Student: The target is a carrier domain-containing protein from Streptomyces: MTPPQSLDDDAGDIMATQLAQAWHMTFGTPPDESSNFYEAGGQSIDAARMASAAAQSLPQVEDLDAHLMTSLLNEERWADVVRSGREFIAQSPRDPDLGTAG

The starting nanobody, numbered sequentially along its chain, is: QVQLQESGGGLVQAGGSLRLSCAGSGRTFSIAFMAWFRQAPGKEREFVSSIASGTGSTVYRDSVKGRFTIARDNAANAVYLQMNSLKPEDTAVYYCAAWDRAILSFYWGQGTQVTVSS

Co-folded model of the target and the binder:
Amino acid sequence: MTPPQSLDDDAGDIMATQLAQAWHMTFGTPPDESSNFYEAGGQSIDAARMASAAAQSLPQVEDLDAHLMTSLLNEERWADVVRSGREFIAQSPRDPDLGTAG
Amino acid sequence: QVQLQESGGGLVQAGGSLRLSCAGSGRTFSIAFMAWFRQAPGKEREFVSSIASGTGSTVYRDSVKGRFTIARDNAANAVYLQMNSLKPEDTAVYYCAAWDRAILSFYWGQGTQVTVSS
Repeated sequence: MTPPQSLDDDAGDIMATQLAQAWHMTFGTPPDESSNFYEAGGQSIDAARMASAAAQSLPQVEDLDAHLMTSLLNEERWADVVRSGREFIAQSPRDPDLGTAG
Repeated sequence: QVQLQESGGGLVQAGGSLRLSCAGSGRTFSIAFMAWFRQAPGKEREFVSSIASGTGSTVYRDSVKGRFTIARDNAANAVYLQMNSLKPEDTAVYYCAAWDRAILSFYWGQGTQVTVSS
């Protein structure tokens, strides 16, 4: 019934940290809660690269890169991107062997 | 490796509809999502819509929500963009794209012109 909660919390923290680091590397400043991807100067290729970089540490979360890329392009605020990413991770299937194997 | 070919563009009056198709060929295991981008003259290429390869989750640029619908046909290795209620500001070259997470790069089609006249 309850998978290990520390793994989901850790994954969300890893995602948020890695995505913020990618943002900082792309735009030269860290994001704050109200940061908007387009207002920071982001282009679509940047979103895909940032999302992919953040998702590399979490291969067990299927389609996390796709989710984060489109969230960056669609959400108005950084806080919403992070919240959406954490919710996506929490709802992702858990498989102790691979995390994404079906 | 992956080759993408768009079709379905053309000239349409404001309020009209078009359906774009993107046929993919070649093999790769690592495509994370398929997407449509567009580029008007003198502007940056911008995201329009995407569909995730695994979950099928879709996302839309705010300005096209409710008017455009992305769909995927895995058996045909194809992605479609149904564009309704078209506006002159939708005028652009539309590009199909596939993000390959293994090489951290997009594959791009050659583009198809959509022109919406008032």

Tutor: Every structure and binding outcome here is a computed prediction, not a measurement.

Student: In the first trial, where does F33V/S50K stand relative to the starting design?

Tutor: Behind it in predicted binding. The binder's F33, in CDR1, rests on the target's A66 and M69, while S50, in CDR2, grazes the target's T70. The variant has no reliable pose. Losing a ring or placing a charge by this largely nonpolar patch could be responsible.

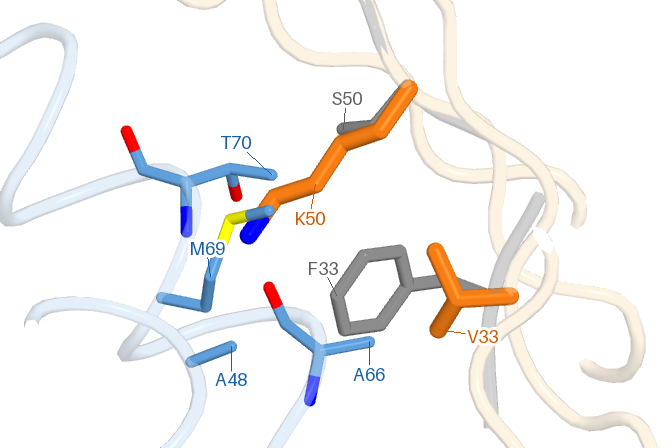
F33V/S50K overlaid on the earlier pose near A66, M69 and T70, with old side chains gray, new ones orange and target residues blue. Only one of the repeated predictions is pictured each time, with dashes for its possible hydrogen bonds; some don't hold up in repeat predictions, and the text doesn't count them.

Student: True or false: W99M/R101Y would boost affinity.

Tutor: False; predicted affinity falls. In CDR3, W99 lies against the target's A48, R49 and S52, hydrogen bonding to S52, and R101 forms a salt bridge with the target's D65. The variant gives up both the indole ring and the positive charge, and cannot be placed confidently.

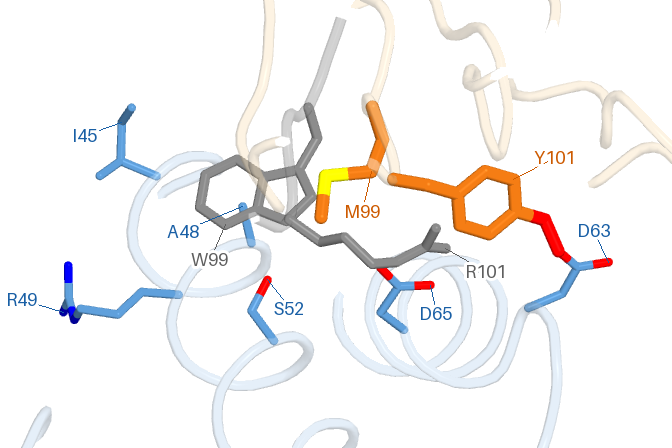
W99M/R101Y beside the target's A48, R49, S52 and D65.

Student: Would you expect F33H/G54I/R101S to bind less well?

Tutor: No, comparable binding is expected, so the starting design remains the current lead. H33 trades the target's M69 for D65, and both H33 and S101 hydrogen bond to D65, perhaps offsetting the lost salt bridge. In CDR2, I54 keeps glycine's backbone hydrogen bond to the target's D63 and adds packing there.

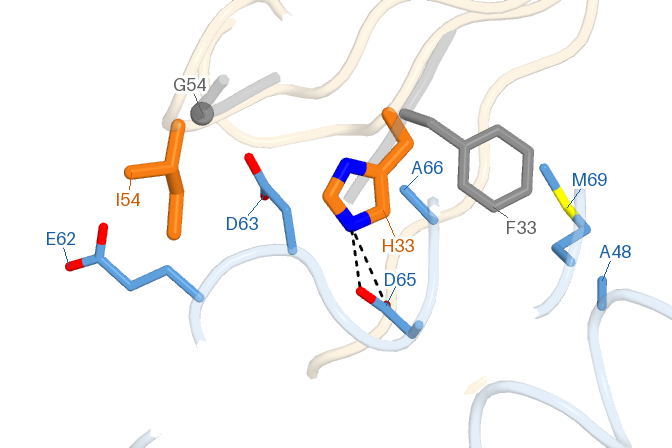
F33H/G54I near the target's D63, D65, A66 and M69.

Student: Where does F33W/S50I/F106L stand?

Tutor: Far ahead in predicted binding, and it becomes the current lead. W33 covers the target's A66 and M69 with a larger ring, and I50 reaches both of those plus T70. In CDR3, L106 keeps the target's I45 but lets go of A48. Fuller nonpolar coverage may explain the gain, though this trial cannot divide the credit.

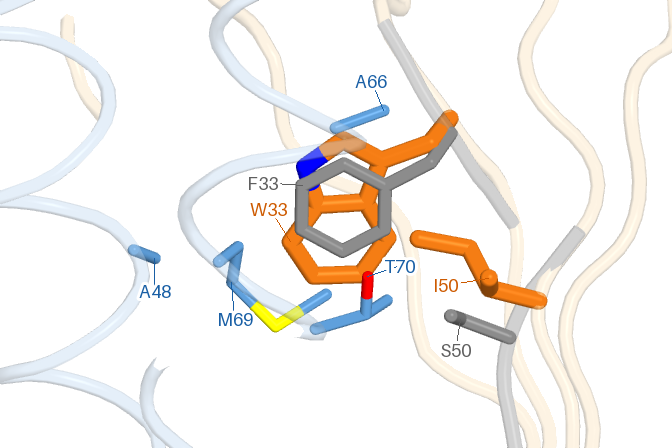
F33W/S50I near the target's A66, M69 and T70.

Student: True or false: W99D would strengthen binding.

Tutor: False; predicted binding is far weaker, with no dependable pose. Aspartate is short and charged, and presumably cannot replace the broad ring lying across the target's A48, R49 and S52, even with that arginine nearby.

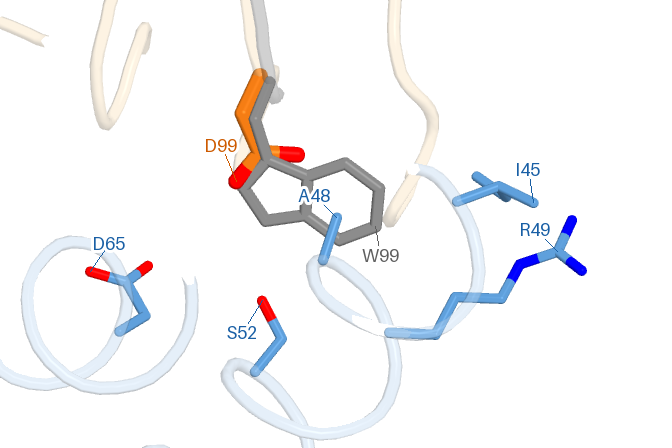
W99D overlaid on the earlier pose by the target's A48, R49 and S52.

Student: Would you anticipate weaker binding from V59S?

Tutor: No, better binding is predicted, making this the current lead. The CDR2 valine packed against the target's T70, which serine only brushes. However, the binder's neighboring Y60 gains a backbone hydrogen bond to the target's N74, which may outweigh the lost packing.

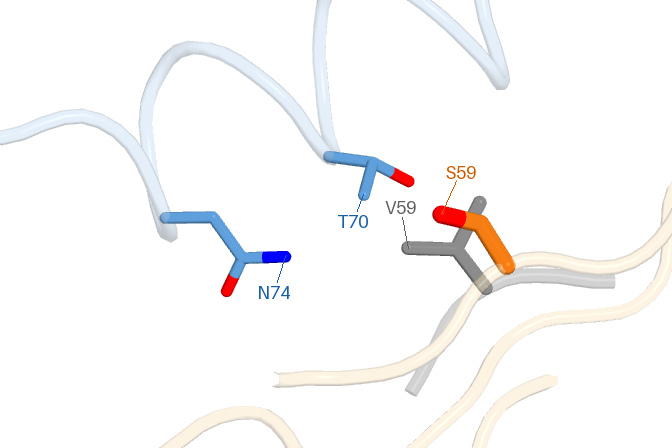
V59S with the target's T70 and N74.

Student: How does W33L/G54R/R101S compare with the current lead?

Tutor: It is predicted to fall far behind, and its placement is uncertain. It removes the ring over the target's A66 and M69, puts a long side chain where glycine meets the target's D63, and gives up the salt bridge. Any of these could contribute.

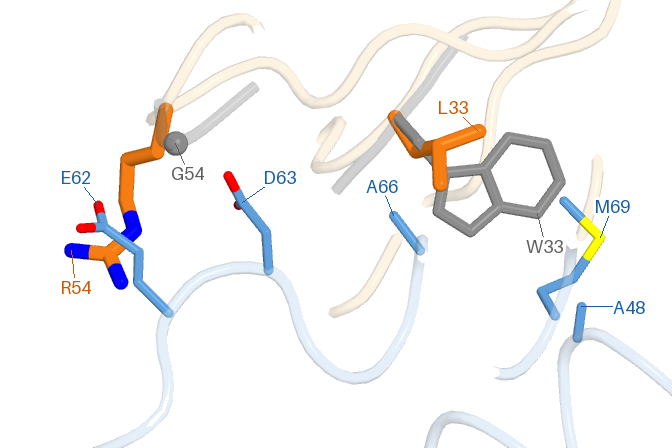
W33L/G54R overlaid on the earlier pose near the target's D63, A66 and M69.

Student: True or false: L106P would raise affinity.

Tutor: False; computed affinity drops sharply. In the current lead, leucine touches the target's S44 and I45, but proline keeps only I45. The framework's W108 and F37 also lose the target's S44 and L73, respectively, although the binder's W33 gains A48. Proline's constrained backbone may disturb this edge of the interface.

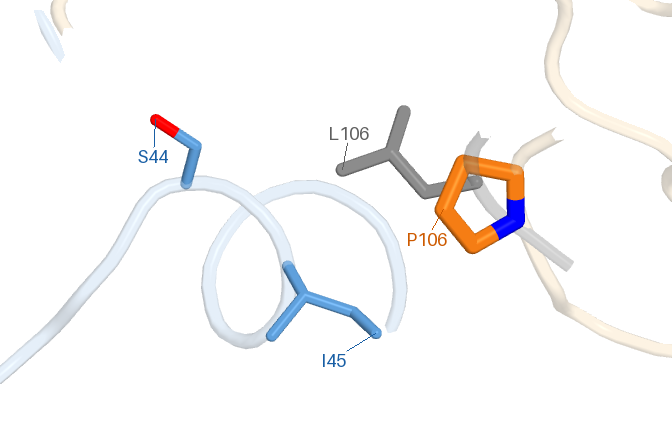
L106P beside the target's S44 and I45.

Student: Should I50Y/G54M bind less well?

Tutor: Yes, much weaker binding is predicted, and no convincing pose emerges. I50 fits against the target's A66 and M69, and G54 sits close to its D63. Both replacements are bulkier, so crowding is plausible, but neither can be singled out.

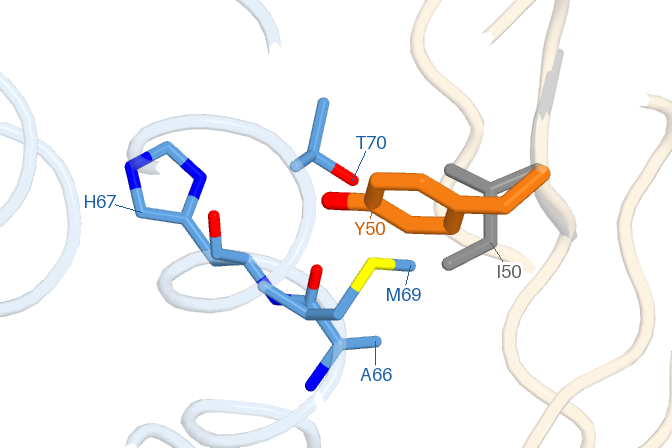
I50Y overlaid on the earlier pose near the target's A66, M69 and T70.

Student: Where does W33M/T55V land?

Tutor: Behind the current lead in predicted binding. M33 still touches the target's A66 and M69, and adds D65. In CDR2, valine lacks threonine's hydroxyl, so position 55 loses its side-chain hydrogen bond to the target's D63, along with its packing there. The binder's G56 and S57 form new bonds to D63, apparently too little to make up for the two substitutions.

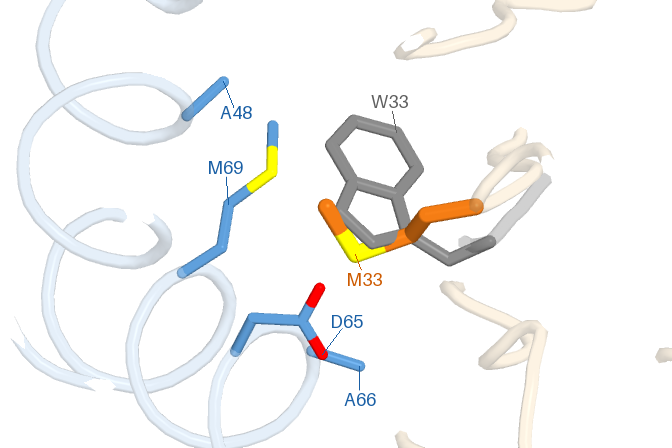
W33M near the target's D65, A66 and M69.

Student: True or false: I50S/S59Y would improve affinity.

Tutor: True, predicted affinity rises, and this becomes the current lead. S50 exchanges isoleucine's packing for a hydrogen bond to the target's T70. Y59 lies against the target's H67 and T70 and hydrogen bonds to H67, while the binder's W33 now also reaches A48. The small and large polar side chains seem to suit this helix as a pair.

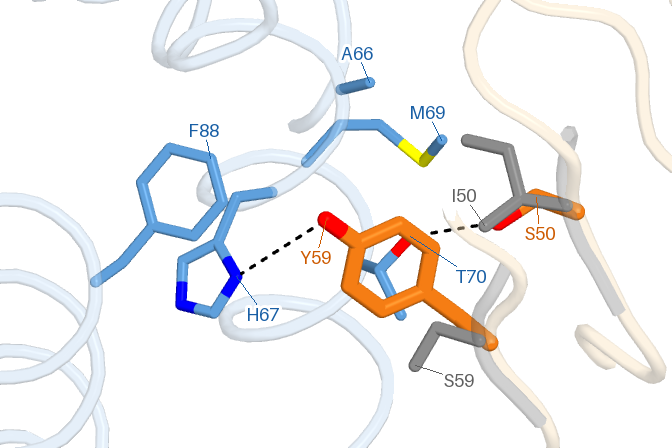
I50S/S59Y with the target's A66, H67, M69 and T70.

Student: Would you expect S50G to weaken binding?

Tutor: Yes, weaker binding is expected. Glycine loses the hydrogen bond to the target's T70 and makes no lasting contact, and the binder's W33 slips off A48. A side chain here probably both engages the target and supports the neighboring ring.

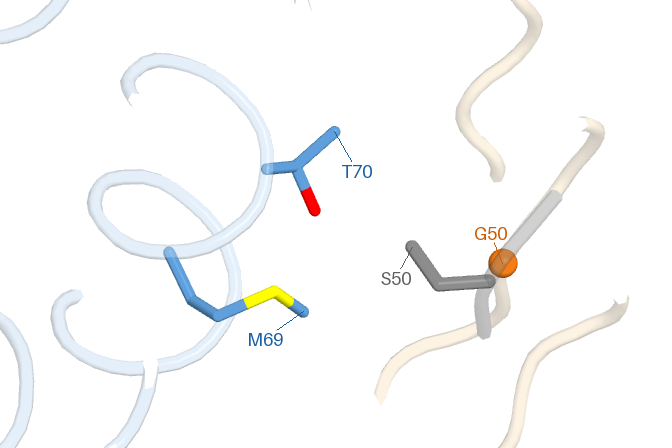
S50G beside the target's M69 and T70.

Student: Where does Y59V/R101S/I103L stand?

Tutor: Far behind, by prediction, with no trustworthy pose. I103, in CDR3, had no stable contact to lose. Giving up tyrosine's hold on the target's H67 and arginine's salt bridge to its D65 seems the likelier cause, though neither is isolated.

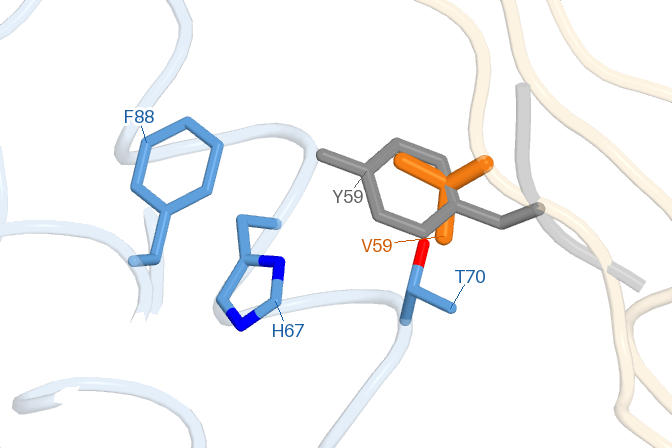
Y59V near the target's H67, T70 and F88.

Student: True or false: W33F/L106F would boost affinity.

Tutor: False; predicted affinity falls steeply. F33 keeps the target's A66 and M69 but loses A48, while F106 gains A48 and loses S44. The framework's F37, F47 and W108 also lose the target's L73, N74 and S44, respectively, suggesting that the binder sits less snugly.

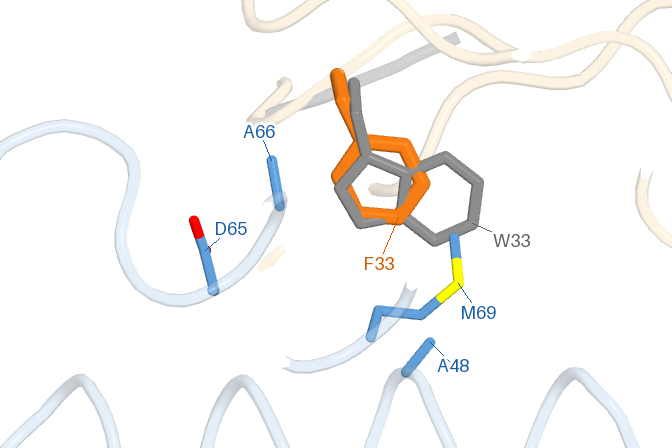
W33F with the target's A48, A66 and M69.

Student: Would you anticipate poorer binding from S50L/Y59N/W99Q?

Tutor: Yes, far poorer binding is predicted. L50 trades a hydrogen bond for packing on the target's A66, M69 and T70, and N59 keeps T70 but loses H67. Q99 still hydrogen bonds to the target's S52 but loses all of tryptophan's packing. That hints that the ring's surface matters, though the other substitutions could share the blame.

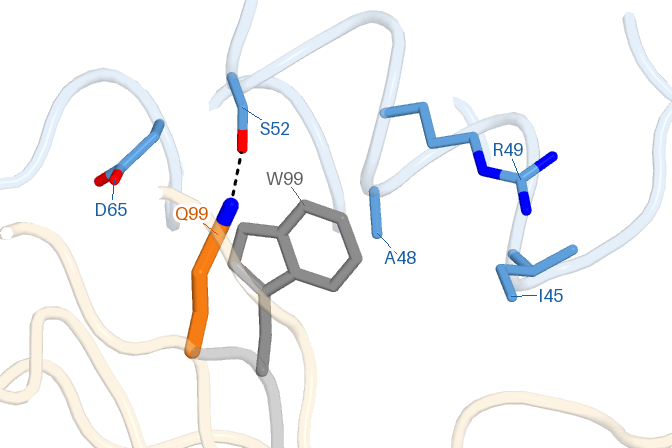
W99Q by the target's A48, R49 and S52.

Student: How does W33F alone compare with the current lead?

Tutor: It is far behind in predicted binding. Phenylalanine keeps the target's A66 and M69 and loses only A48. This isolates tryptophan's value, which probably lies in spanning two helical stretches of the target, although one lost contact hardly explains so large a drop.

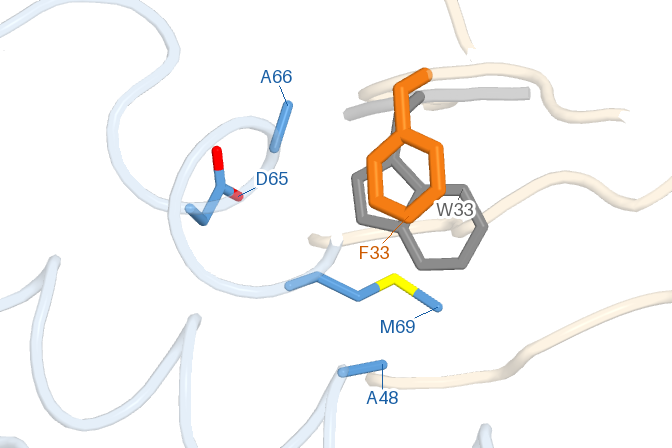
W33F near the target's A48, D65, A66 and M69.

Student: True or false: T55K/W99D would tighten binding.

Tutor: False; computed binding is much weaker, and the pose is unresolved. Lysine might seem suited to the target's acidic E62 and D63, but it replaces a threonine that packs against both and hydrogen bonds to D63. W99D was already very damaging alone, so lysine's own effect is unclear.

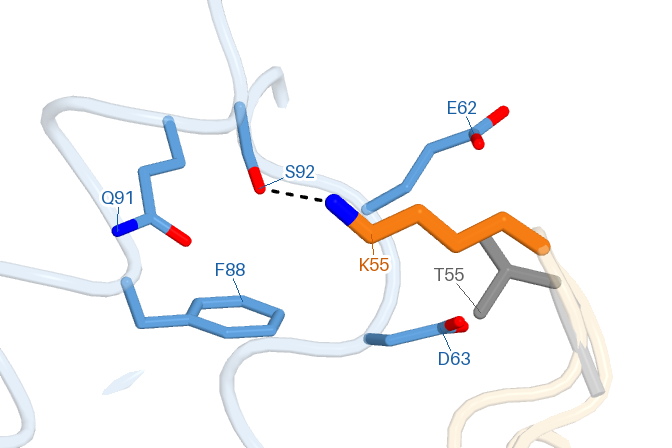
T55K near the target's E62 and D63.

Student: Would you expect G54R/Y59V/R101E to bind less well?

Tutor: Yes, far weaker binding is expected, again without a reliable placement. The substitutions add bulk beside the target's D63, remove the ring against its H67, and reverse the charge facing its D65. Their separate costs cannot be read from this trial.

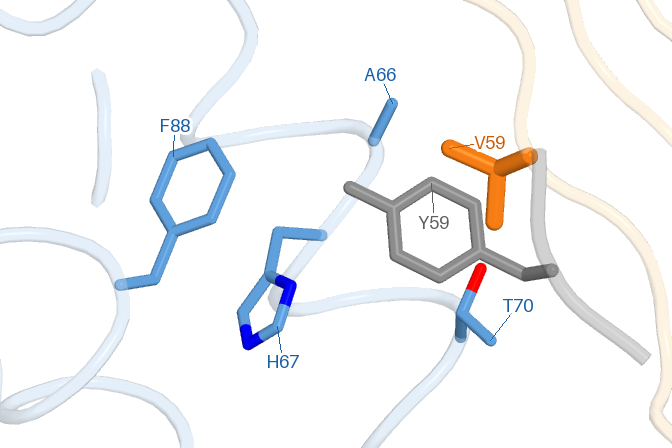
Y59V beside the target's A66, H67 and T70.

Student: Where does R101E alone stand?

Tutor: Far behind in predicted binding. The salt bridge gives way to a glutamate close to the target's D65, and the two negative charges probably repel. The binder's Y59 also loses its hydrogen bond to the target's H67, while gaining contact with A66.

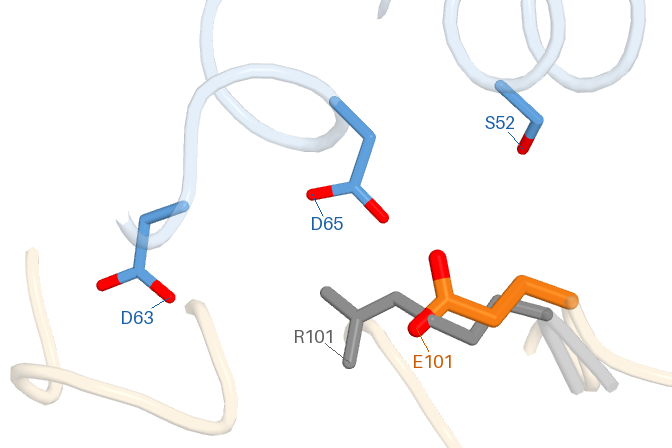
R101E with the target's S52, D63 and D65.

Student: Which design is best overall?

Tutor: The current lead, which carries F33W/V59Y/F106L relative to the start. It is predicted to bind far better than the starting design, with a confidently modeled interface.

Its sequence is: QVQLQESGGGLVQAGGSLRLSCAGSGRTFSIAWMAWFRQAPGKEREFVSSIASGTGSTYYRDSVKGRFTIARDNAANAVYLQMNSLKPEDTAVYYCAAWDRAILSLYWGQGTQVTVSS

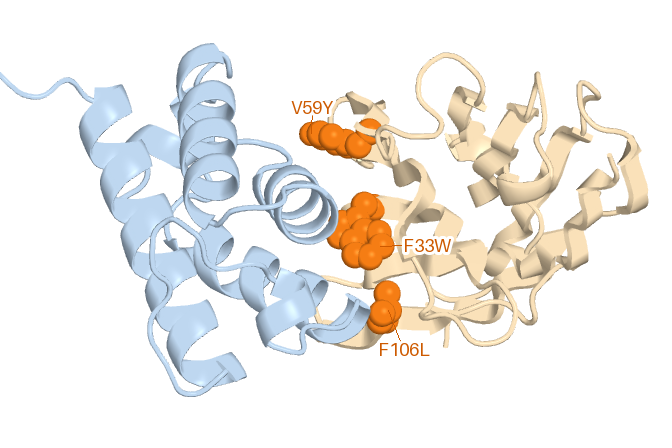
The final complex, with the target pale blue, the binder pale orange and side chains that differ from the start as orange spheres.

Student: What does this target want from a binder?

Tutor: The predictions favor two tryptophans on the binder: W33 across the target's A48, A66 and M69, and W99 over its A48, R49 and S52. They favor a positive R101 facing the target's D65, and leucine at binder position 106 against its S44 and I45.

In CDR2, the best pairing is a small hydroxyl at 50, bonded to the target's T70, with tyrosine at 59 reaching its H67. The binder's G54 and T55 hold the target's D63, though neither is varied alone. The framework's F37, F47, Y60 and W108 complete the interface around the target's S44, T70, L73 and N74.

The clearest things to avoid, each predicted to hurt on its own, are phenylalanine in place of W33, glycine at 50, aspartate at 99, glutamate at 101 and proline at 106.